Swaps in an antibody Fv against a Deinococcus cupin protein

The target is a cupin type-2 domain-containing protein from Deinococcus: MNPAEVPPHPSPPAPCHARRMTQAKTYKVSRDETQHGKDSEHHLIAGYNSSMRLWHNEEPSDTADKTPRSHEYETLGYVISGQVELTVDGQTLTLSAGDSYRVPKGAEHVFRVTETLTAVEVTTPATNK

The starting Fv, numbered sequentially along each chain, is: VH: QVQLQESGPGLVKPSETLSLTCTVSGHSSKQLTVHWVRQAPGKGLEWLGVIQNKGRTKYNTPFTSRLTISVDTSKNQFSLKLSSVTAADTAVYYCAYVNHQAFAHWGQGTLVTVSS VL: EIVLTQSPDFQSVTPKEKVTITCRASQSIWGGVHWYQQKPDQSPKLLIKHTSYLASGIPSRFSGSGSGTDFTLTINSLEAEDAATYYCQQSYSYPRTFGQGTKLEIK

Predicted starting complex, target first:
């Protein structure tokens, strides 16, 4: 696959080091270079069609927003450590280390961390930063 | 809105046990991660420990032998006990609630003075 | 344990000036820092979470930046009510640690 000019690209989030906005030439994001989102997620690497984020050491706590959310992207996740409850499609699922999960595009859902959580997620399409 | 309020005696004698309660109220759920932080007069903030959902605790190293943090989830009450206190334990004691890893809500603090 | 060192410890400043406070971590922090303001006889108040995100209700004159080991809190056009002590804090690992604080006074 040619990563150069062919597919449509989202703009990179690095304005001080901006280069051609139509090309993504980043193949690695080091842990020291990750940026955070407003909800503490680490923004990892992104491709043309997907992006990866990490929830690192999220505390068992009431989230500020307990209303069901929905997104214009699908999420696939994997729990590295800890425990979280996912409510989706009228089901409440307990997710522990080694479990994988899916939140379909448009699906209303709630996450509730029950043990300090580290989880990696991939979204399709790539999320806005 | 989440609100936290510390309570307990303001004066404790040396060698006795300091005992505080943090009561949590507001629109948040009943399952909270609560941290305790103290501040000696004129000094900076010192993290003491945390109690997480299901009662798991972590304590700052200097306090592991003297500190107990517990929760009564039916009352949304968190307790701190610090045994064998000395004048060095005189401080304002805070409880704080975590939202996305930051201490988003703090109690008003309660001064505990350790004196004969 | 991650040590956070703030600079300066103390600064006397004139209203309307730009103020910069730094926080240096003893090792790279994966997750950035949070900044708190504490006025005399009050509880700490969250100003900025995760390096650069203003907490709800915080004036836009406050901003944060940094990565790795070096983080900065900036107050553009200081106001009199900004006289306070400022703390950085890391949530990357346990134990949680705070910087020693930076006290700002108004001339």
């Amino acid at each position: 696959m040619n990563p150069a000019e062919v597919p449509p690209h989202p703009s990179p989030p690095a304005p001080c080091h901006a280069r051609r906005m139509t090309q993504a030439k980043t193949y690695k994001v080091s842990r020291d270079e990750t940026q955070h989102g407003k909800d503490s997620e680490h923004h990892l690497i992104a491709g043309y069609n997907s992006s990866m984020r990490l929830w690192h050491n999220e505390e068992p706590s009431d989230t500020a927003d307990k209303t069901p959310r929905s997104h214009e992207y699908e999420t696939l996740g994997y729990v590295i450590s800890g425990q979280v409850e996912l409510t989706v499609d009228g089901q409440t699922l307990t997710l522990s280390a080694g479990d994988s999960y899916r939140v379909p595009k448009g699906a209303e859902h709630v996450f509730r961390v029950t043990e300090t959580l580290t989880a990696v997620e991939v979204t399709t399409p790539a999320t806005n930063k | 809105q989440v609100q936290l309020q510390e309570s307990g005696p303001g004066l404790v004698k040396p060698s006795e046990t300091l005992s505080l309660t943090c009561t949590v109220s507001g629109h948040s759920s009943k399952q909270l991660t609560v941290h305790w932080v103290r501040q000696a007069p004129g000094k900076g903030l010192e993290w003491l420990g945390v109690i997480q959902n299901k009662g798991r605790t972590k304590y700052n190293t200097p306090f592991t032998s003297r500190l107990t943090i517990s929760v009564d989830t039916s009352k949304n009450q968190f307790s701190l006990k610090l045994s064998s206190v000395t004048a060095a334990d005189t401080a304002v004691y805070y409880c704080a609630y975590v939202n996305h890893q930051a201490f988003a809500h703090w109690g008003q603090g309660t001064l505990v003075t350790v004196s004969s | 344990e991650i040590v956070l060192t703030q600079s300066p410890d103390f600064q006397s400043v004139t209203p309307k000036e730009k103020v910069t406070i730094t926080c240096r971590a003893s090792q790279s922090i994966w997750g950035g820092v949070h900044w708190y303001q504490q006025k005399p006889d009050q509880s700490p108040k969250l100003l900025i979470k995760h390096t650069s995100y203003l907490a709800s209700g915080i004036p836009s004159r406050f901003s944060g930046s940094g990565s790795g080991t070096d983080f900065t809190l900036t107050i553009n056009s200081l106001e009199a009510e900004d006289a306070a002590t400022y703390y950085c804090q890391q949530s990357y690992s346990y134990p949680r640690t705070f910087g020693q604080g930076t006290k700002l006074e108004i001339k």

All structures and binding effects here are computed predictions, and none has been measured.

Does arginine in place of light Tyr94, which hydrogen-bonds to target Glu59, improve affinity? No, predicted affinity drops, so the template, meaning the best design so far, remains the starting Fv. The complex cannot be modelled reliably. Light Arg96 already pairs with that glutamate, and a second positive charge may fit poorly.

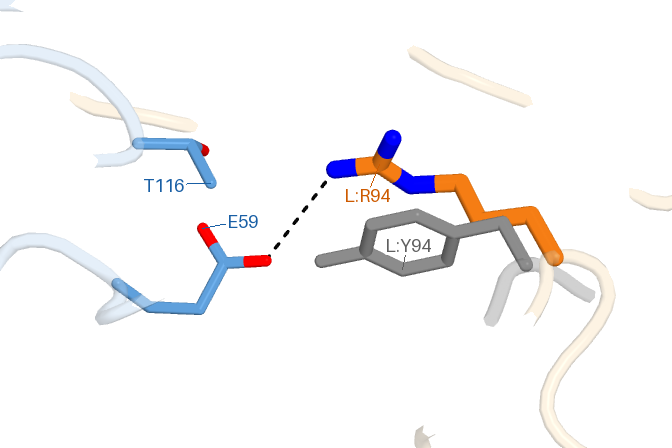
Arginine (orange) in place of light Tyr94 (gray), with target Glu59 and Thr116 (blue). Each close-up shows one of several predicted models, with close polar atoms joined by dashes; the text follows the consensus of the predictions, so the two can differ.

Does arginine in place of heavy Lys30, which only grazes target Asp62, reduce binding? No, predicted binding holds, and the template stays. The arginine finds no lasting partner, suggesting that this side chain contributes little.

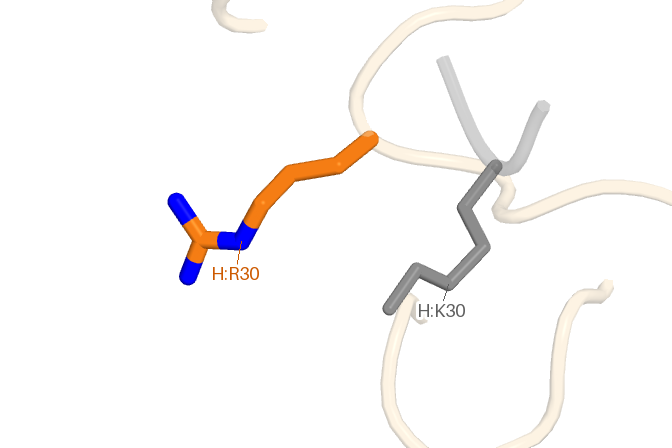
Arginine in place of heavy Lys30, with the old binder overlaid on the new pose and no target residue near enough to draw.

Heavy Asn53 rests against target Pro60. With tyrosine in its place, does the Fv bind more or less avidly? Apparently neither; modelled binding looks unchanged, and the swap is set aside. Tyrosine touches target Pro60 and Thr114, but heavy Ser29 loses a backbone hydrogen bond to target Asp62, possibly offsetting the added contact.

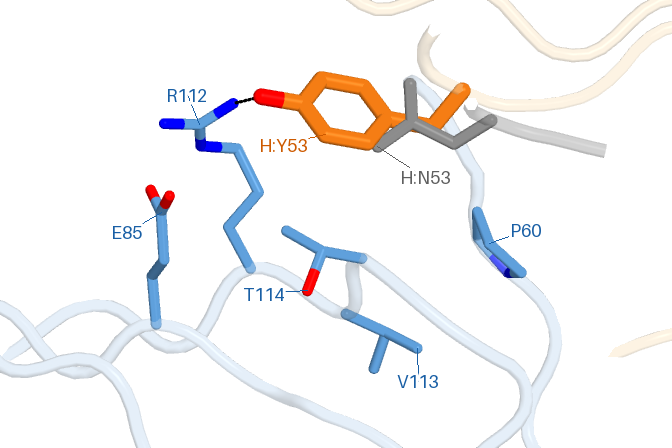
Tyrosine in place of heavy Asn53, near target Pro60, Arg112 and Thr114.

One design puts arginine in place of heavy Ser29, proline in place of heavy Tyr97 and tyrosine in place of light His50. Both original heavy residues hydrogen-bond to target Asp62, while the histidine lies against target His36 and Ser40. Is this likely to hurt the interaction? Yes, it is predicted to, and the template stays. No dependable pose emerges. Proline may distort the third heavy loop, but no swap can be blamed individually.

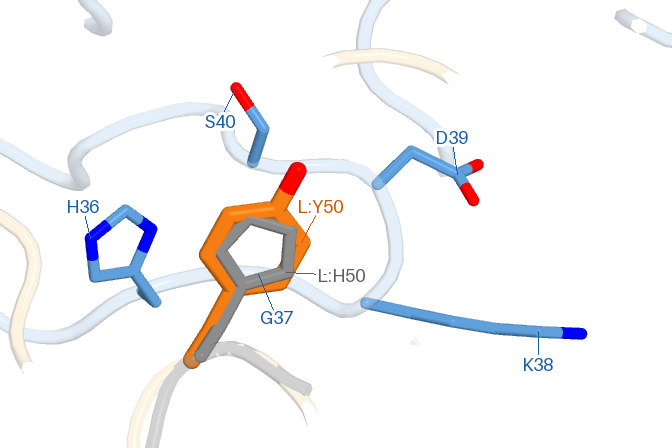
Tyrosine in place of light His50, beside target His36 through Ser40.

Could you tell me whether glycine in place of heavy Ser28, which leans on target Asp62, improves affinity? No, computed affinity is steady, and serine stays. Glycine hardly reaches the aspartate, and heavy Tyr97 also stops packing against it, so this packing seems dispensable.

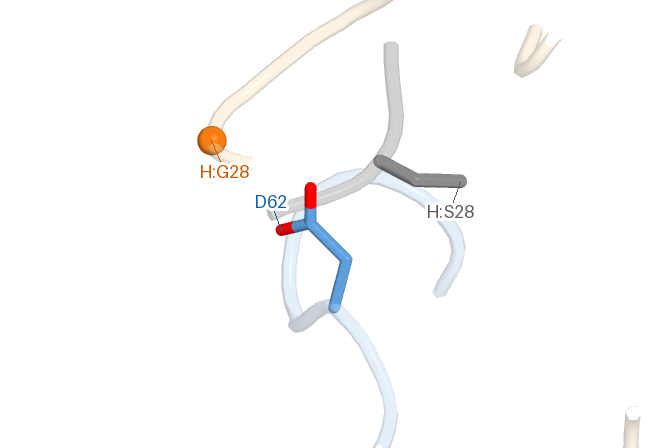
Glycine in place of heavy Ser28 near target Asp62, with the old binder overlaid on the new pose.

Heavy Lys54 forms a salt bridge with target Glu115. Does histidine in its place reduce binding? Yes, it reduces predicted binding, so lysine stays. The new pose is uncertain, but histidine, shorter and mostly uncharged, probably cannot maintain the ion pair.

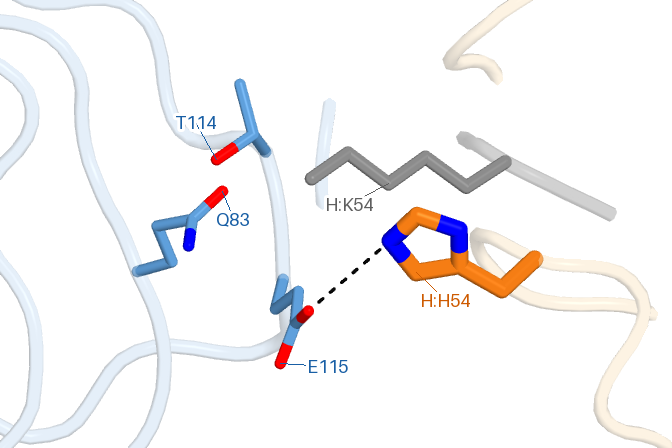
Histidine in place of heavy Lys54, with target Gln83, Thr114 and Glu115.

Heavy His100 sits against target Asp39 and hydrogen-bonds to its backbone. With serine in its place, is binding more or less avid? Less avid, the prediction suggests, and histidine stays. There is no trustworthy pose to inspect, though serine may be too small to span the gap.

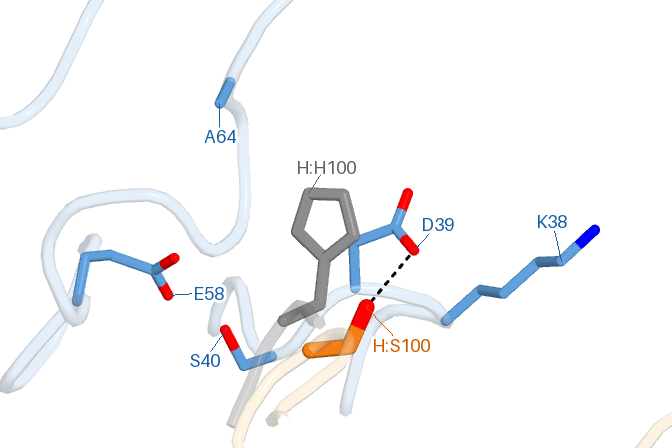
Serine in place of heavy His100, near target Asp39, Ser40 and Glu58.

Is phenylalanine in place of heavy Leu32, which presses against target Asp62, likely to hurt the interaction? No, it is predicted to help greatly, and this design becomes the template. The ring only brushes target Pro60 and Ser61, while heavy Gln31 gains contact with target Thr114 and heavy Ser29 loses its backbone bond to target Asp62. These contacts do not explain so large a gain; perhaps the ring steadies the first heavy loop from within.

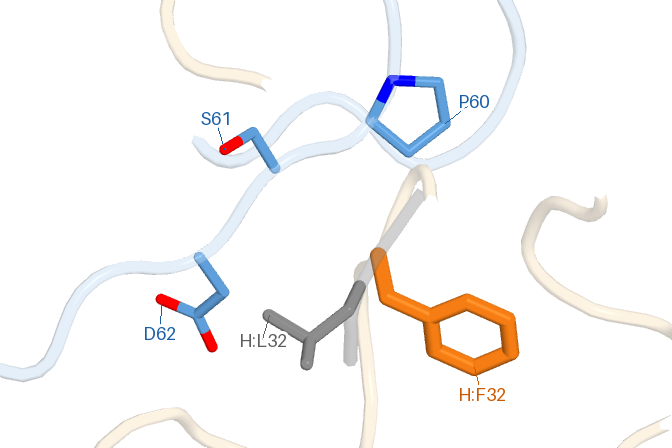
Phenylalanine in place of heavy Leu32, with target Pro60, Ser61 and Asp62.

Consider arginine in place of heavy Gln31, threonine in place of heavy His100 and methionine in place of light Trp30. On the target, the glutamine touches Asp62 and Thr114, the histidine Asp39 and Glu58, and the tryptophan Arg31, Thr34, His42, Leu54 and His56. Does affinity improve? No, predicted affinity drops sharply, and none of the swaps is kept. The Fv cannot be placed with confidence. Losing the broad tryptophan ring is a plausible cause, though the effects cannot be separated.

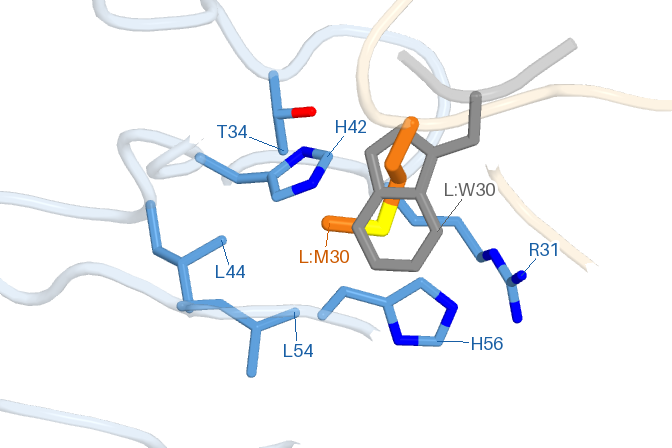
Methionine in place of light Trp30, among target Arg31, His42, Leu54 and His56.

Heavy Gln31 meets target Thr114 and shares a backbone hydrogen bond with target Asp62. Does tyrosine in its place reduce binding? No, it increases predicted binding, giving a new template. Tyrosine keeps the backbone bond, lies against target Asp62, Glu85, Arg112 and Thr114, and hydrogen-bonds to that glutamate. Heavy Ser28 and Gln52 also gain contacts. A flat ring with a polar tip probably suits this charged patch.

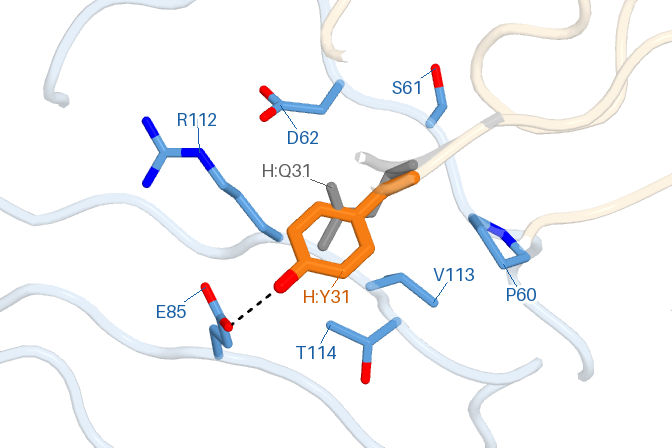
Tyrosine in place of heavy Gln31, with target Asp62, Glu85, Arg112 and Thr114.

With methionine in place of heavy Tyr31, which covers that patch, does the Fv bind more or less avidly? Less avidly, by prediction, so tyrosine stays. Methionine retains the backbone bond and reaches target Arg112 and Thr114, but loses target Glu85. Bulk alone seems a poor substitute for the ring and its hydroxyl.

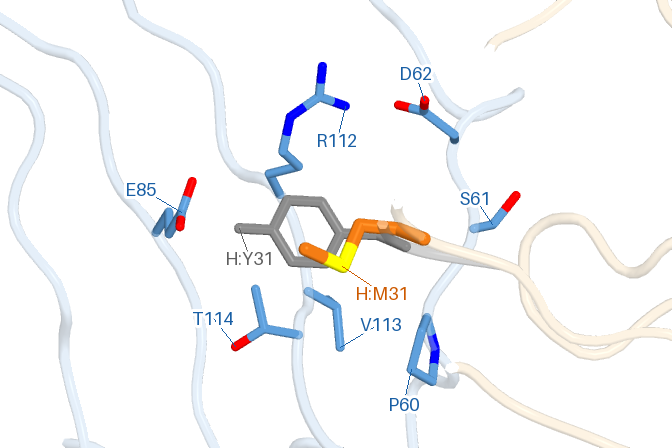
Methionine in place of heavy Tyr31, with target Asp62, Glu85, Arg112 and Thr114.

Another design has phenylalanine in place of heavy Tyr97, proline in place of light Lys49 and asparagine in place of light Tyr94. The tyrosines hydrogen-bond to the target's Asp62 backbone and Glu59, respectively, and the framework lysine skims target Lys38 and Asp39. Is this likely to hurt? No, the modelled interaction stays about the same, and the template is unchanged. Both bonds vanish, while the phenylalanine and heavy His27 settle against target Thr63, which may compensate.

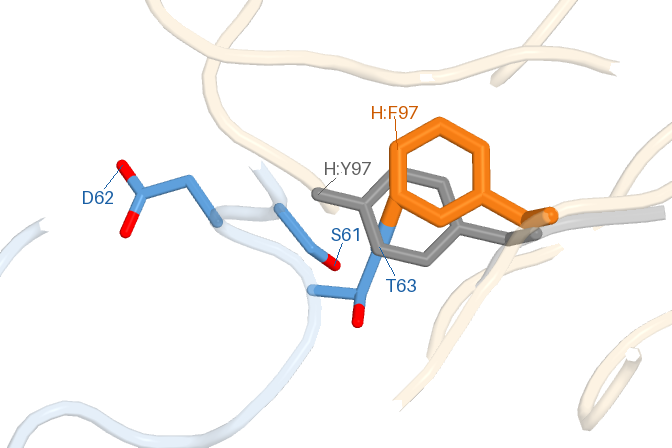
Phenylalanine in place of heavy Tyr97, beside target Ser61, Asp62 and Thr63.

Does phenylalanine in place of heavy His27, in faint contact with target Asp62, Thr63 and Ala64, improve affinity? No, predicted affinity is steady, and histidine stays. The new contacts are just as faint, so both rings are probably too peripheral to matter.

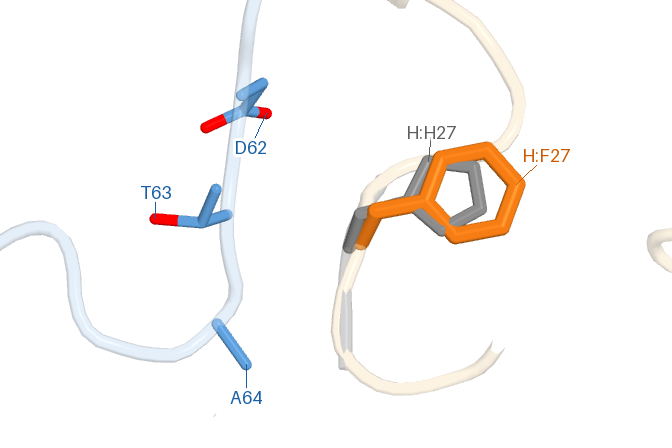
Phenylalanine in place of heavy His27, near target Asp62, Thr63 and Ala64.

Take asparagine in place of heavy Gln101, tyrosine in place of light Thr51 and leucine in place of light Tyr92. The glutamine hydrogen-bonds to the target's His56 backbone, the threonine has no stable partner, and the old tyrosine hydrogen-bonds to target Arg31. Do these swaps reduce binding? No, they increase predicted binding, and all enter the template. Asparagine bonds to the backbone of target Asn57 and Glu59, the new tyrosine meets target His36, and leucine grazes target His56 and Asn57. Light Trp30 also changes hydrogen-bond partners. The shorter amide may fit better, but this design cannot apportion credit.

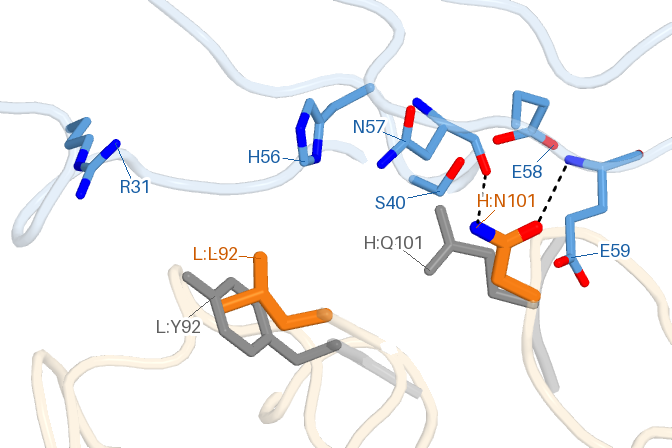
Asparagine in place of heavy Gln101 and leucine in place of light Tyr92, with target Arg31 and His56 through Glu59.

With threonine back in place of light Tyr51, which rests on target His36, is binding more or less avid? Apparently neither; computed binding looks unchanged, and the template keeps tyrosine. Threonine makes no lasting contact, suggesting that the preceding gain owes more to heavy Asn101, light Leu92 or both.

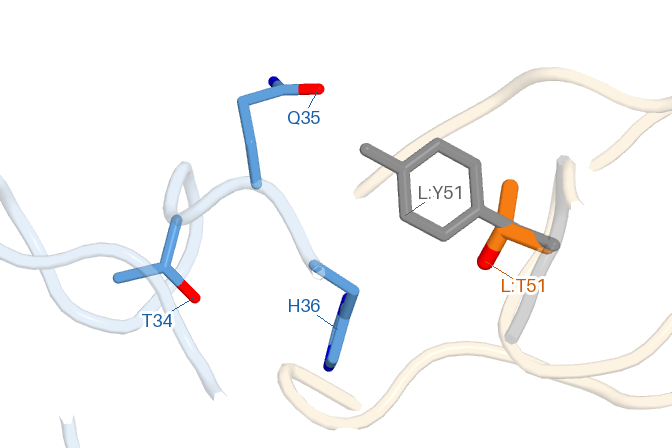
Threonine in place of light Tyr51, beside target Thr34, Gln35 and His36.

Could you let me know whether serine in place of light Gly32, which scarcely reaches target His36, is likely to hurt? No, the predicted interaction stays much the same, and glycine remains. Serine only brushes target His36 and His42. Light Trp30 trades packing against target His42 for a hydrogen bond to target Asp32, perhaps an even exchange.

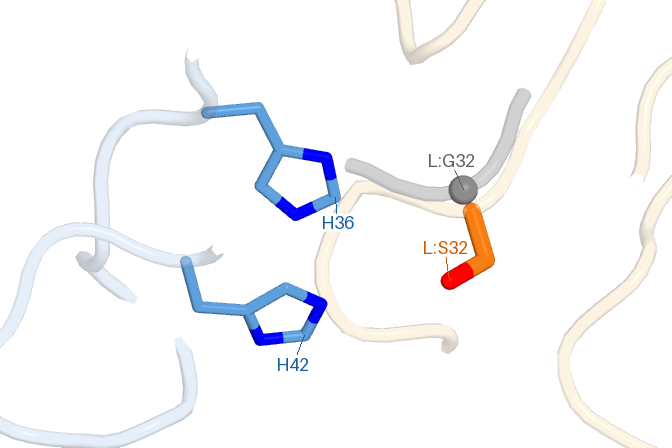
Serine in place of light Gly32, with target His36 and His42.

Which design ranks best overall? It carries heavy Tyr31, Phe32 and Asn101 with light Tyr51 and Leu92, and is predicted to bind far better than the start, through a confidently modelled interface: VH: QVQLQESGPGLVKPSETLSLTCTVSGHSSKYFTVHWVRQAPGKGLEWLGVIQNKGRTKYNTPFTSRLTISVDTSKNQFSLKLSSVTAADTAVYYCAYVNHNAFAHWGQGTLVTVSS VL: EIVLTQSPDFQSVTPKEKVTITCRASQSIWGGVHWYQQKPDQSPKLLIKHYSYLASGIPSRFSGSGSGTDFTLTINSLEAEDAATYYCQQSLSYPRTFGQGTKLEIK

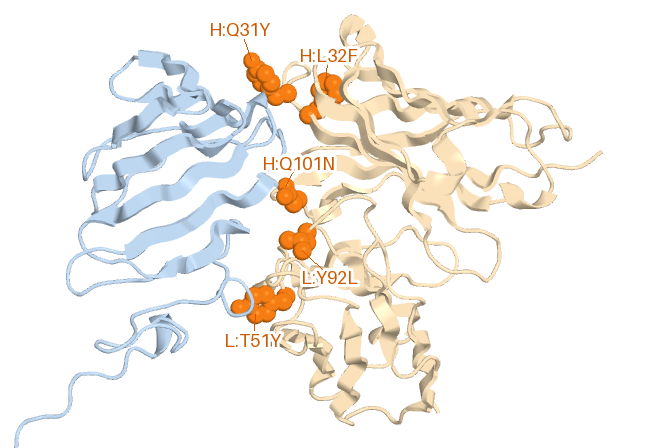
The final complex, with the target pale blue, the binder pale orange and side chains differing from the start as orange spheres.

What does this target want from a binder? The predictions favor aromatic residues in the first heavy loop: phenylalanine at 32, beside target Pro60 and Ser61, and tyrosine at 31, reaching target Glu85, Arg112 and Thr114. They favor lysine at heavy 54 for target Glu115 and histidine at heavy 100 for target Asp39 and Glu58. Heavy Asn101 and light Leu92 are supported only in combination. The modelled light chain also supplies Arg96 for a salt bridge to target Glu59, and the rings of Trp30, His50 and Tyr53 around target His36 and His42, though none of these is tested alone.

The predictions disfavor methionine at heavy 31, histidine at heavy 54, serine at heavy 100 and arginine at light 94, so even an acidic neighbor does not guarantee that a positive charge helps. They show little to gain from the swaps tried at heavy 27, 28, 30 and 53 or light 32 and 51.